# Design review of a nanobody against an Alteromonadaceae BolA family protein

Target, a BolA family protein from Alteromonadaceae: MSINQTIQDMIINEITDAQVTVNNVGNGHFSLVVTAQAFVGKNMLAKHKLVLSAIAPLMTGPSAPVHAIDNLKTMLPTP

Starting nanobody, numbered sequentially along the chain: QVQLQESGGGLVQPGGSLRLSCAASGTTISDSDLGWYRQAPGKERELVASIYVIDIKAYAESVEGRFTISRDNVKNTLYLQMNSLKPEDTAMYYCRDFFSDSWGQGTQVTVSS

Predicted complex (target, then binder):
């Protein structure tokens, strides 16, 4: 399973309806776009925290496969 | 007690650059989630960039690609590098420590020809 797929799966495990786009920019750096109905009614910080909690295990520790997220976008689904 | 002090604002022409600084005391910046907000006259304060303890950065769509948030853990200082400035970026800019819910006093950025 690729690291991109692992990131997607961990987010969807916590945010069941999420659609996740992962861009691997190299050297353990990624950019993410997460679209989810769970974000409705939440401010930007609250939306970020949902994603942070899902991927934190991949980013903690010196051997973590994800070193940085250079840009996290959190989006509402289109009607 | 957390104290935040912004600096680096000013008057700049469109297309110009500024670097804002937020010096922190009473907290360790490397252990906190932080953000830059801005408030233009008549508008609500909006989050424009954030940086988290786990190395995640996020930006409002209106500043993406032009602004970069960063921190210097030795100087205990948060930065916002603002490039390709537009008149729409004119606002009072504030740093915020999300853990203590502390704000600085703000620094004015004015982009005008």
């Amino acid at each position: 399973m690729s690291i991109n797929q692992t990131i997607q799966d961990m987010i969807i495990n916590e945010i069941t309806d999420a659609q996740v786009t992962v861009n691997n920019v190299g050297n353990g750096h990624f950019s993410l776009v997460v679209t989810a109905q769970a974000f409705v009614g939440k401010n930007m910080l609250a939306k970020h925290k949902l994603v942070l909690s899902a991927i934190a295990p991949l980013m903690t520790g010196p051997s973590a496969p994800v070193h940085a997220i250079d840009n996290l976008k959190t989006m509402l689904p289109t009607p | 007690q957390v104290q935040l002090q912004e600096s680096g604002g000013g008057l700049v022409q469109p297309g110009g650059s500024l670097r804002l600084s937020c010096a922190a005391s009473g907290t360790t910046i490397s252990d906190s989630d932080l953000g830059w907000y801005r408030q233009a006259p008549g508008k609500e304060r909006e989050l424009v960039a954030s940086i988290y303890v786990i190395d995640i950065k996020a930006y409002a769509e209106s500043v993406e690609g032009r602004f970069t948030i960063s921190r210097d853990n030795v100087k205990n200082t948060l930065y916002l590098q603002m490039n390709s400035l537009k008149p729409e970026d004119t606002a009072m800019y504030y740093c915020r420590d999300f853990f203590s819910d502390s704000w600085g006093q703000g620094t004015q950025v004015t982009v005008s020809s």

All structures and effects described here come from computation, not from experiment.

## CDR2 against the target's loop and helix

The first design carries D55N in CDR2, where the binder's aspartate rests against target A68 and shares a backbone hydrogen bond with target I69. With D55N, predicted association with the target improves. The asparagine keeps these contacts and adds a hydrogen bond to the backbone of target H67, while binder E64 settles against target K73. An amide can donate a hydrogen bond where a carboxylate cannot, which probably explains the gain. This design becomes the template, the best so far and the basis for further mutations.

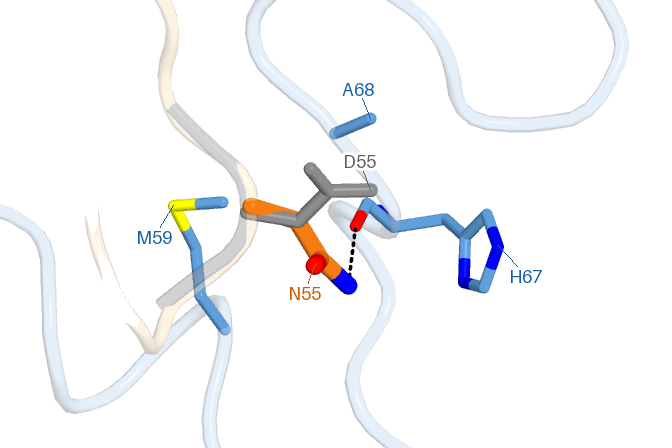
D55N beside target M59, H67 and A68, with the old side chain gray, the new one orange and target residues blue. Each close-up shows one of several predicted models, with close polar atoms joined by dashes; some don't hold up in repeat predictions, and the text doesn't count them.

Y52F alters a CDR2 tyrosine that lies against target helix residues L45, H48 and L52 and hydrogen-bonds to H48. In the model, this mutation hurts binding badly. Phenylalanine touches the same residues but loses the hydrogen bond, so the hydroxyl appears to matter greatly.

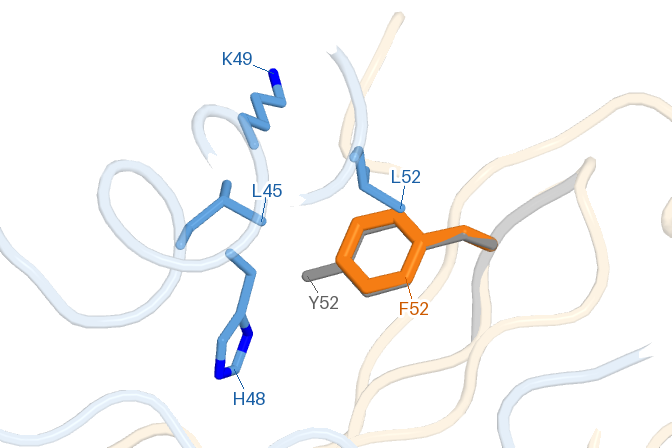
Y52F among target L45, H48, K49 and L52.

## CDR1 and the core of CDR2

D33Y+I56Y replaces a CDR1 aspartate that forms a salt bridge with target K49, and a CDR2 isoleucine nestled among target L52, I55, M59, I69 and L72. Compared with the template, the pair is predicted to reduce affinity sharply. No reliable binding arrangement emerges. Tyrosine may be too large for that hydrophobic pocket, though losing the charge pair could also contribute.

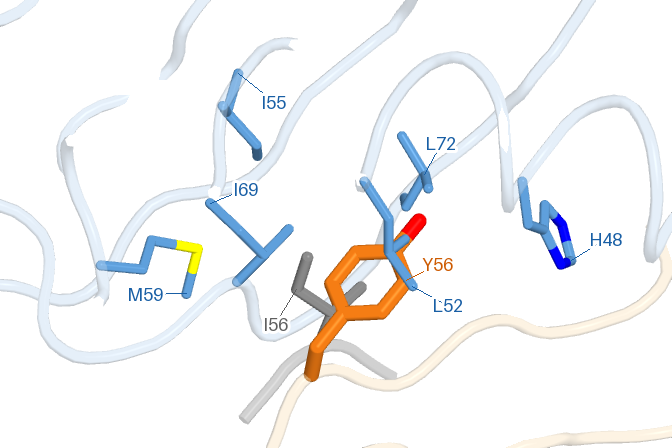
I56Y overlaid on the template's pose, with target H48, L52, I55, M59, I69 and L72.

D33R+N55Y+K57T+Y59W changes the binder's partners for target K49 and H67. It also replaces binder K57, whose backbone pairs with target I69 and L72, and binder Y59, which grazes target M44, D70, N71 and L72. This sequence is expected to bind far more loosely. Its contacts are uncertain, and repulsion between the new arginine and target K49 is only one possible cause.

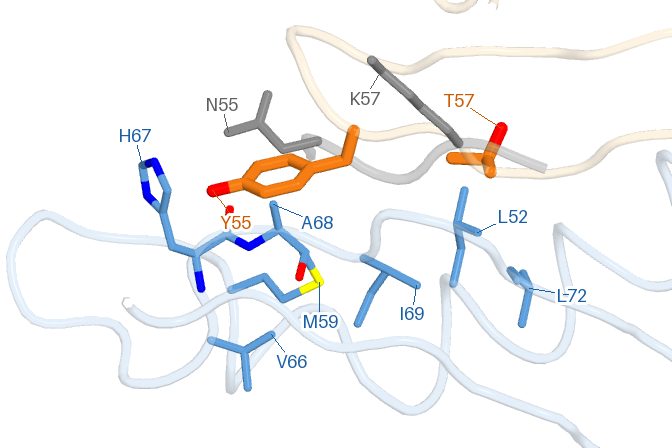
N55Y+K57T overlaid on the template's pose, with target L52, M59, V66, H67, A68, I69 and L72.

L34N+Y52F+I54G+K57T revisits binder Y52 and K57, the partners of target H48 and the target backbone. Binder L34 has no lasting target contact, while binder I54 leans on target L52 and A56. With these mutations, modelled association deteriorates severely, and the binder cannot be placed with confidence. Y52F is already costly alone, so the effect of the others is unknown.

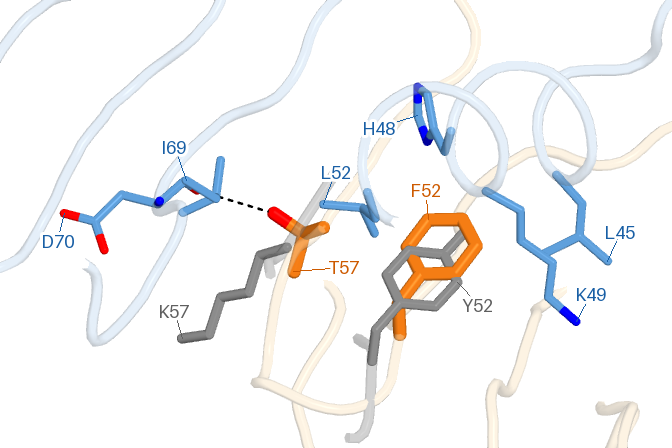
Y52F+K57T with target L45, H48, K49, L52, I69 and D70.

## The hydrophobic pocket and its surroundings

I56V+Y59I changes the binder's isoleucine in the hydrophobic pocket and the tyrosine that skims target M44 and D70 to L72. The calculation indicates that the pair helps binding. Binder V56 still touches target L52, M59, I69 and L72, though no longer I55, and binder I59 makes a backbone hydrogen bond with target N71. The smaller side chains may let CDR2 sit better against the target strand, but neither mutation is tested alone. Both enter the template.

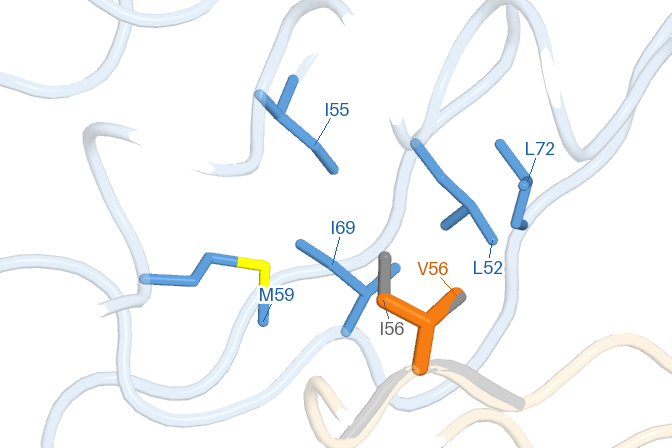
I56V among target L52, I55, M59, I69 and L72.

I29V shortens a CDR1 residue that makes no consistent contact with the target. It is predicted to leave affinity about the same. The valine also stays clear of the target, and a contact between binder L47 and target M44 disappears without evident cost. The template is unchanged.

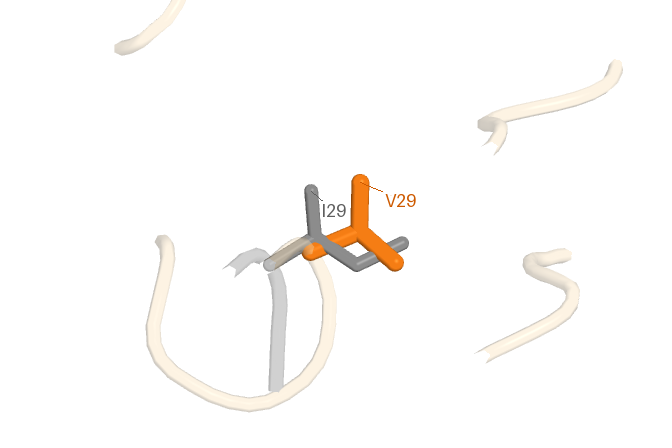
I29V, with no target residue near enough to be drawn.

S50T+I54L+A58E+I59M spans CDR2. Binder S50 brushes target H48, and binder I54 covers target L52, A56 and M59. Binder A58 sits against target H48 and L72, next to the binder I59 bond with target N71. This sequence is computed to bind much more loosely and yields no dependable pose. A charged glutamate in the alanine's snug site is a plausible cause, though it is not isolated.

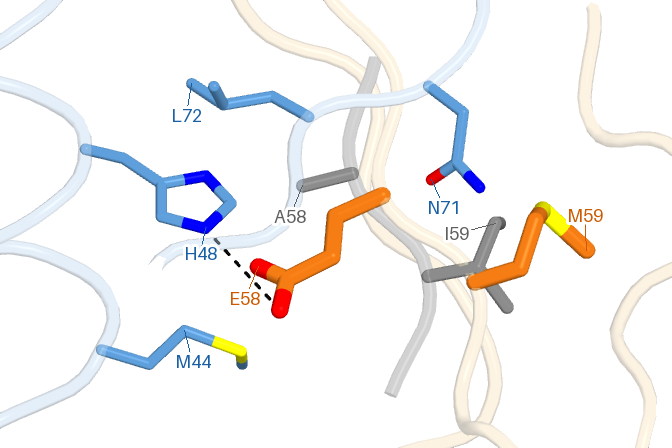
A58E+I59M with target M44, H48, N71 and L72.

## CDR3 and the flanking CDRs

D33Y+Y52L+I59M+F98P alters the binder residues that bond to target K49, H48 and N71, along with the CDR3 phenylalanine resting on target L45. With this set, predicted association falls steeply, leaving no trustworthy contacts to inspect. Leucine lacks the hydroxyl that seems important at binder position 52, and proline might also distort CDR3.

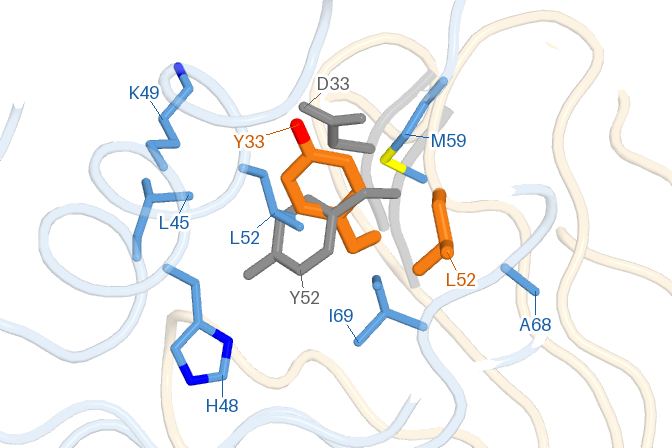
Y52L+D33Y with target L45, H48, K49, L52, M59, A68 and I69.

I29V+S32T+I59Y+F98I changes two CDR1 residues without stable target contacts, plus binder I59 at target N71 and binder F98 at target L45. In the model, the combination helps binding. Binder I98 keeps the contact with target L45, the restored Y59 trades the backbone bond for its earlier glancing contacts, and V29 and T32 stay off the target. These contacts do not explain the gain. All four mutations pass into the template.

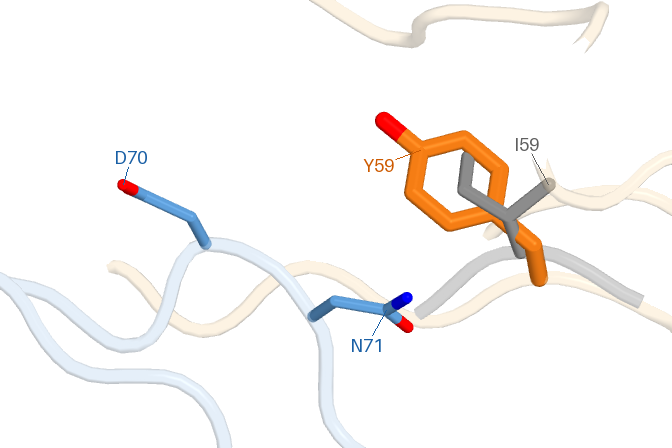
I59Y beside target D70 and N71.

## CDR2 from the target's helix to its strand

Y52S+K57R replaces the binder's tyrosine at target L45, H48 and L52 and the lysine whose backbone pairs with target I69 and L72. Relative to the template, it is predicted to reduce affinity greatly. The pose is unresolved, but serine is probably too short to cover the helix or reach target H48.

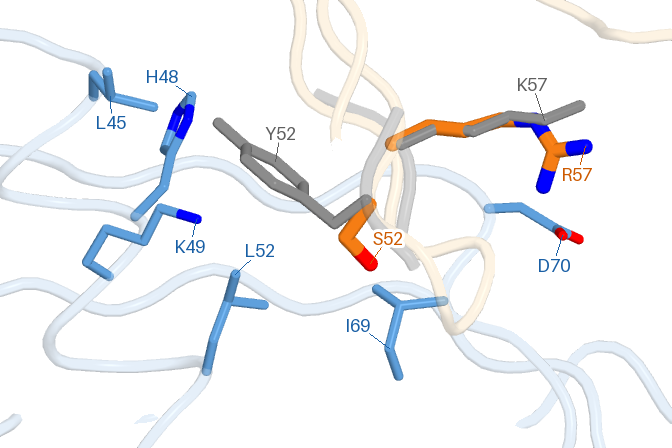
Y52S+K57R overlaid on the template's pose, with target L45, H48, K49, L52, I69 and D70.

I54W+N55F+K57F+Y59D changes binder residues that meet, in turn, the target helix at L52, the loop from H67 to I69, the backbone of I69 and L72, and, lightly, the area around N71. The resulting sequence is expected to bind far less tightly. No convincing complex is found, perhaps because three new aromatic rings crowd a closely fitted segment.

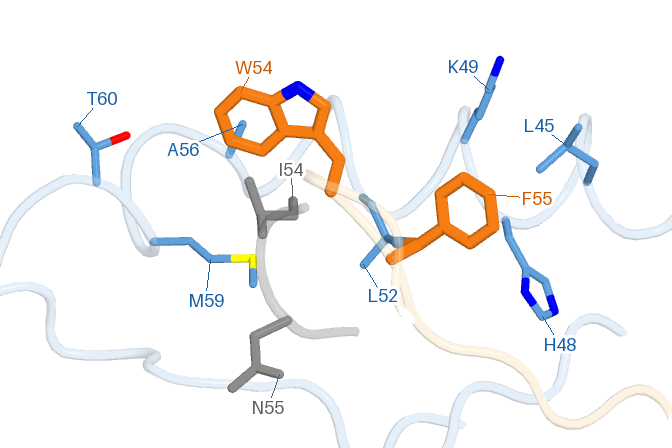
I54W+N55F with target L45, H48, K49, L52, A56, M59 and T60.

Y52W+N55D+K57R+Y59E swaps the binder's hydrogen-bond partners for target H48 and H67, together with K57 and Y59 alongside the target strand. With these mutations, computed association deteriorates markedly and the binder's placement is unclear. The design gives up both the tyrosine hydroxyl at position 52 and the amide at 55, which probably accounts for part of the loss.

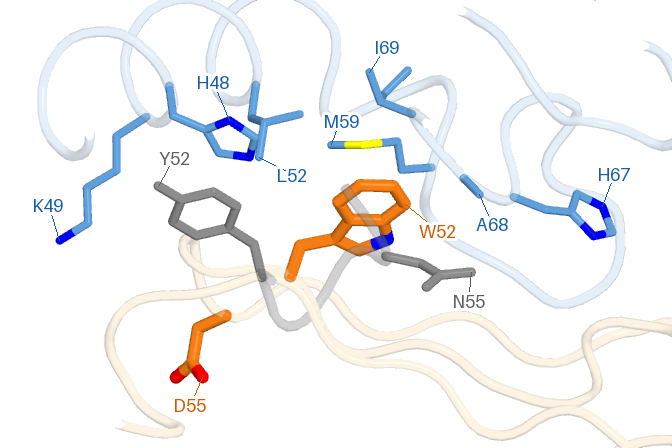
Y52W+N55D with target H48, K49, L52, M59, H67, A68 and I69.

Y59G removes a binder side chain that only brushes target M44, D70, N71 and L72. The calculation finds that this hurts binding severely, and it gives no reliable pose. Such light contacts hardly explain so large an effect. Since tyrosine and isoleucine both appear here in improved designs, a substantial side chain may brace CDR2 where flexible glycine cannot.

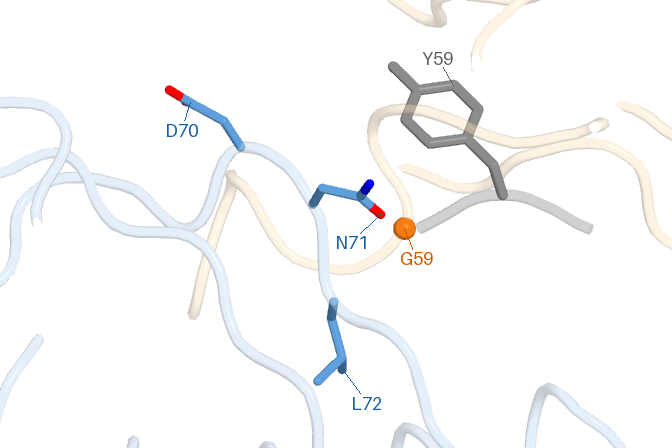
Y59G overlaid on the template's pose, with target D70, N71 and L72.

N55I replaces the binder asparagine that touches target A68 and bonds to the backbone of target H67 and I69. It is predicted to reduce affinity, though less drastically than Y59G. Isoleucine retains the contacts with target A68 and I69 but loses the bond to H67. As with aspartate, the likely shortcoming is the lack of a side-chain donor.

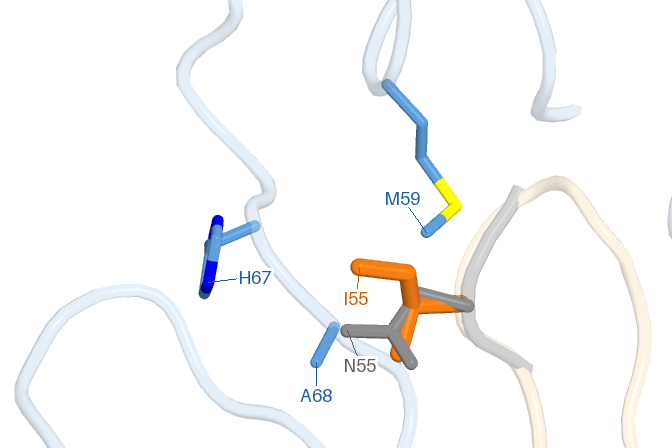
N55I beside target M59, H67 and A68.

I54L+A58R changes the binder's isoleucine on target L52, A56 and M59 and its alanine against target H48 and L72. This sequence is modelled as binding much more loosely, with no well-defined complex. Arginine probably does not fit the alanine's space. However, both designs that enlarge binder A58 also contain I54L, so the two effects cannot be separated.

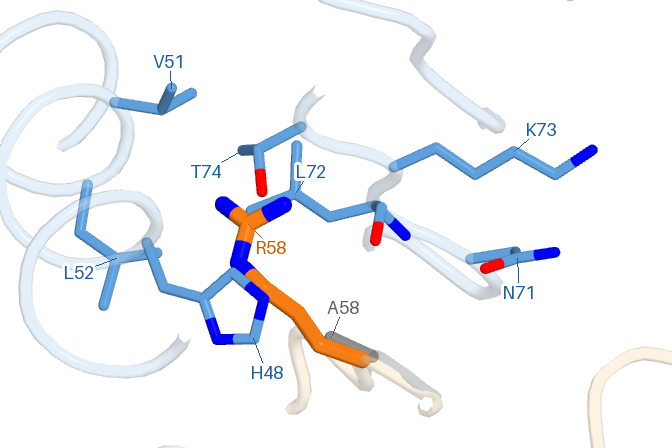
A58R overlaid on the template's pose, with target H48, V51, L52, N71, L72, K73 and T74.

## The whole interface

The best design carries I29V+S32T+D55N+I56V+F98I. It is predicted to bind far better than the starting nanobody, and its interface is modelled with confidence.

Its sequence: QVQLQESGGGLVQPGGSLRLSCAASGTTVSDTDLGWYRQAPGKERELVASIYVINVKAYAESVEGRFTISRDNVKNTLYLQMNSLKPEDTAMYYCRDIFSDSWGQGTQVTVSS

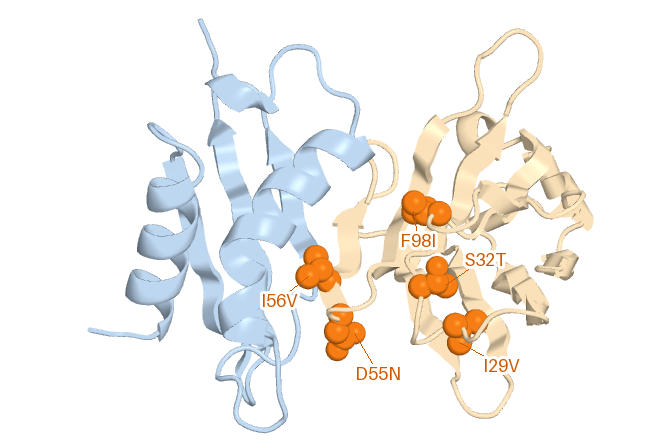
The final complex, with the target pale blue, the binder pale orange and side chains that differ from the start as orange spheres.

The predictions favor a binder whose CDR2 carries the interface, pairing its backbone with target I69 and L72 through positions 55 and 57. The clearest preferences are tyrosine at binder position 52, bonding to target H48, and asparagine at 55, bonding to the backbone of target H67. Less directly, they favor compact hydrophobic residues at binder I54, V56 and A58, and tyrosine or isoleucine at 59.

Around this core, the best design keeps salt bridges from binder D33 to target K49 and from binder E64 to target K73. Binder L47 and A60 cover target M44, and binder I98 covers target L45.

The predictions argue against losing the hydroxyl at binder position 52 or the amide at 55, and against glycine at 59. Aromatic residues at 54 to 57 and long charged residues at 58 also look unfavorable, although that evidence comes only from combined mutations.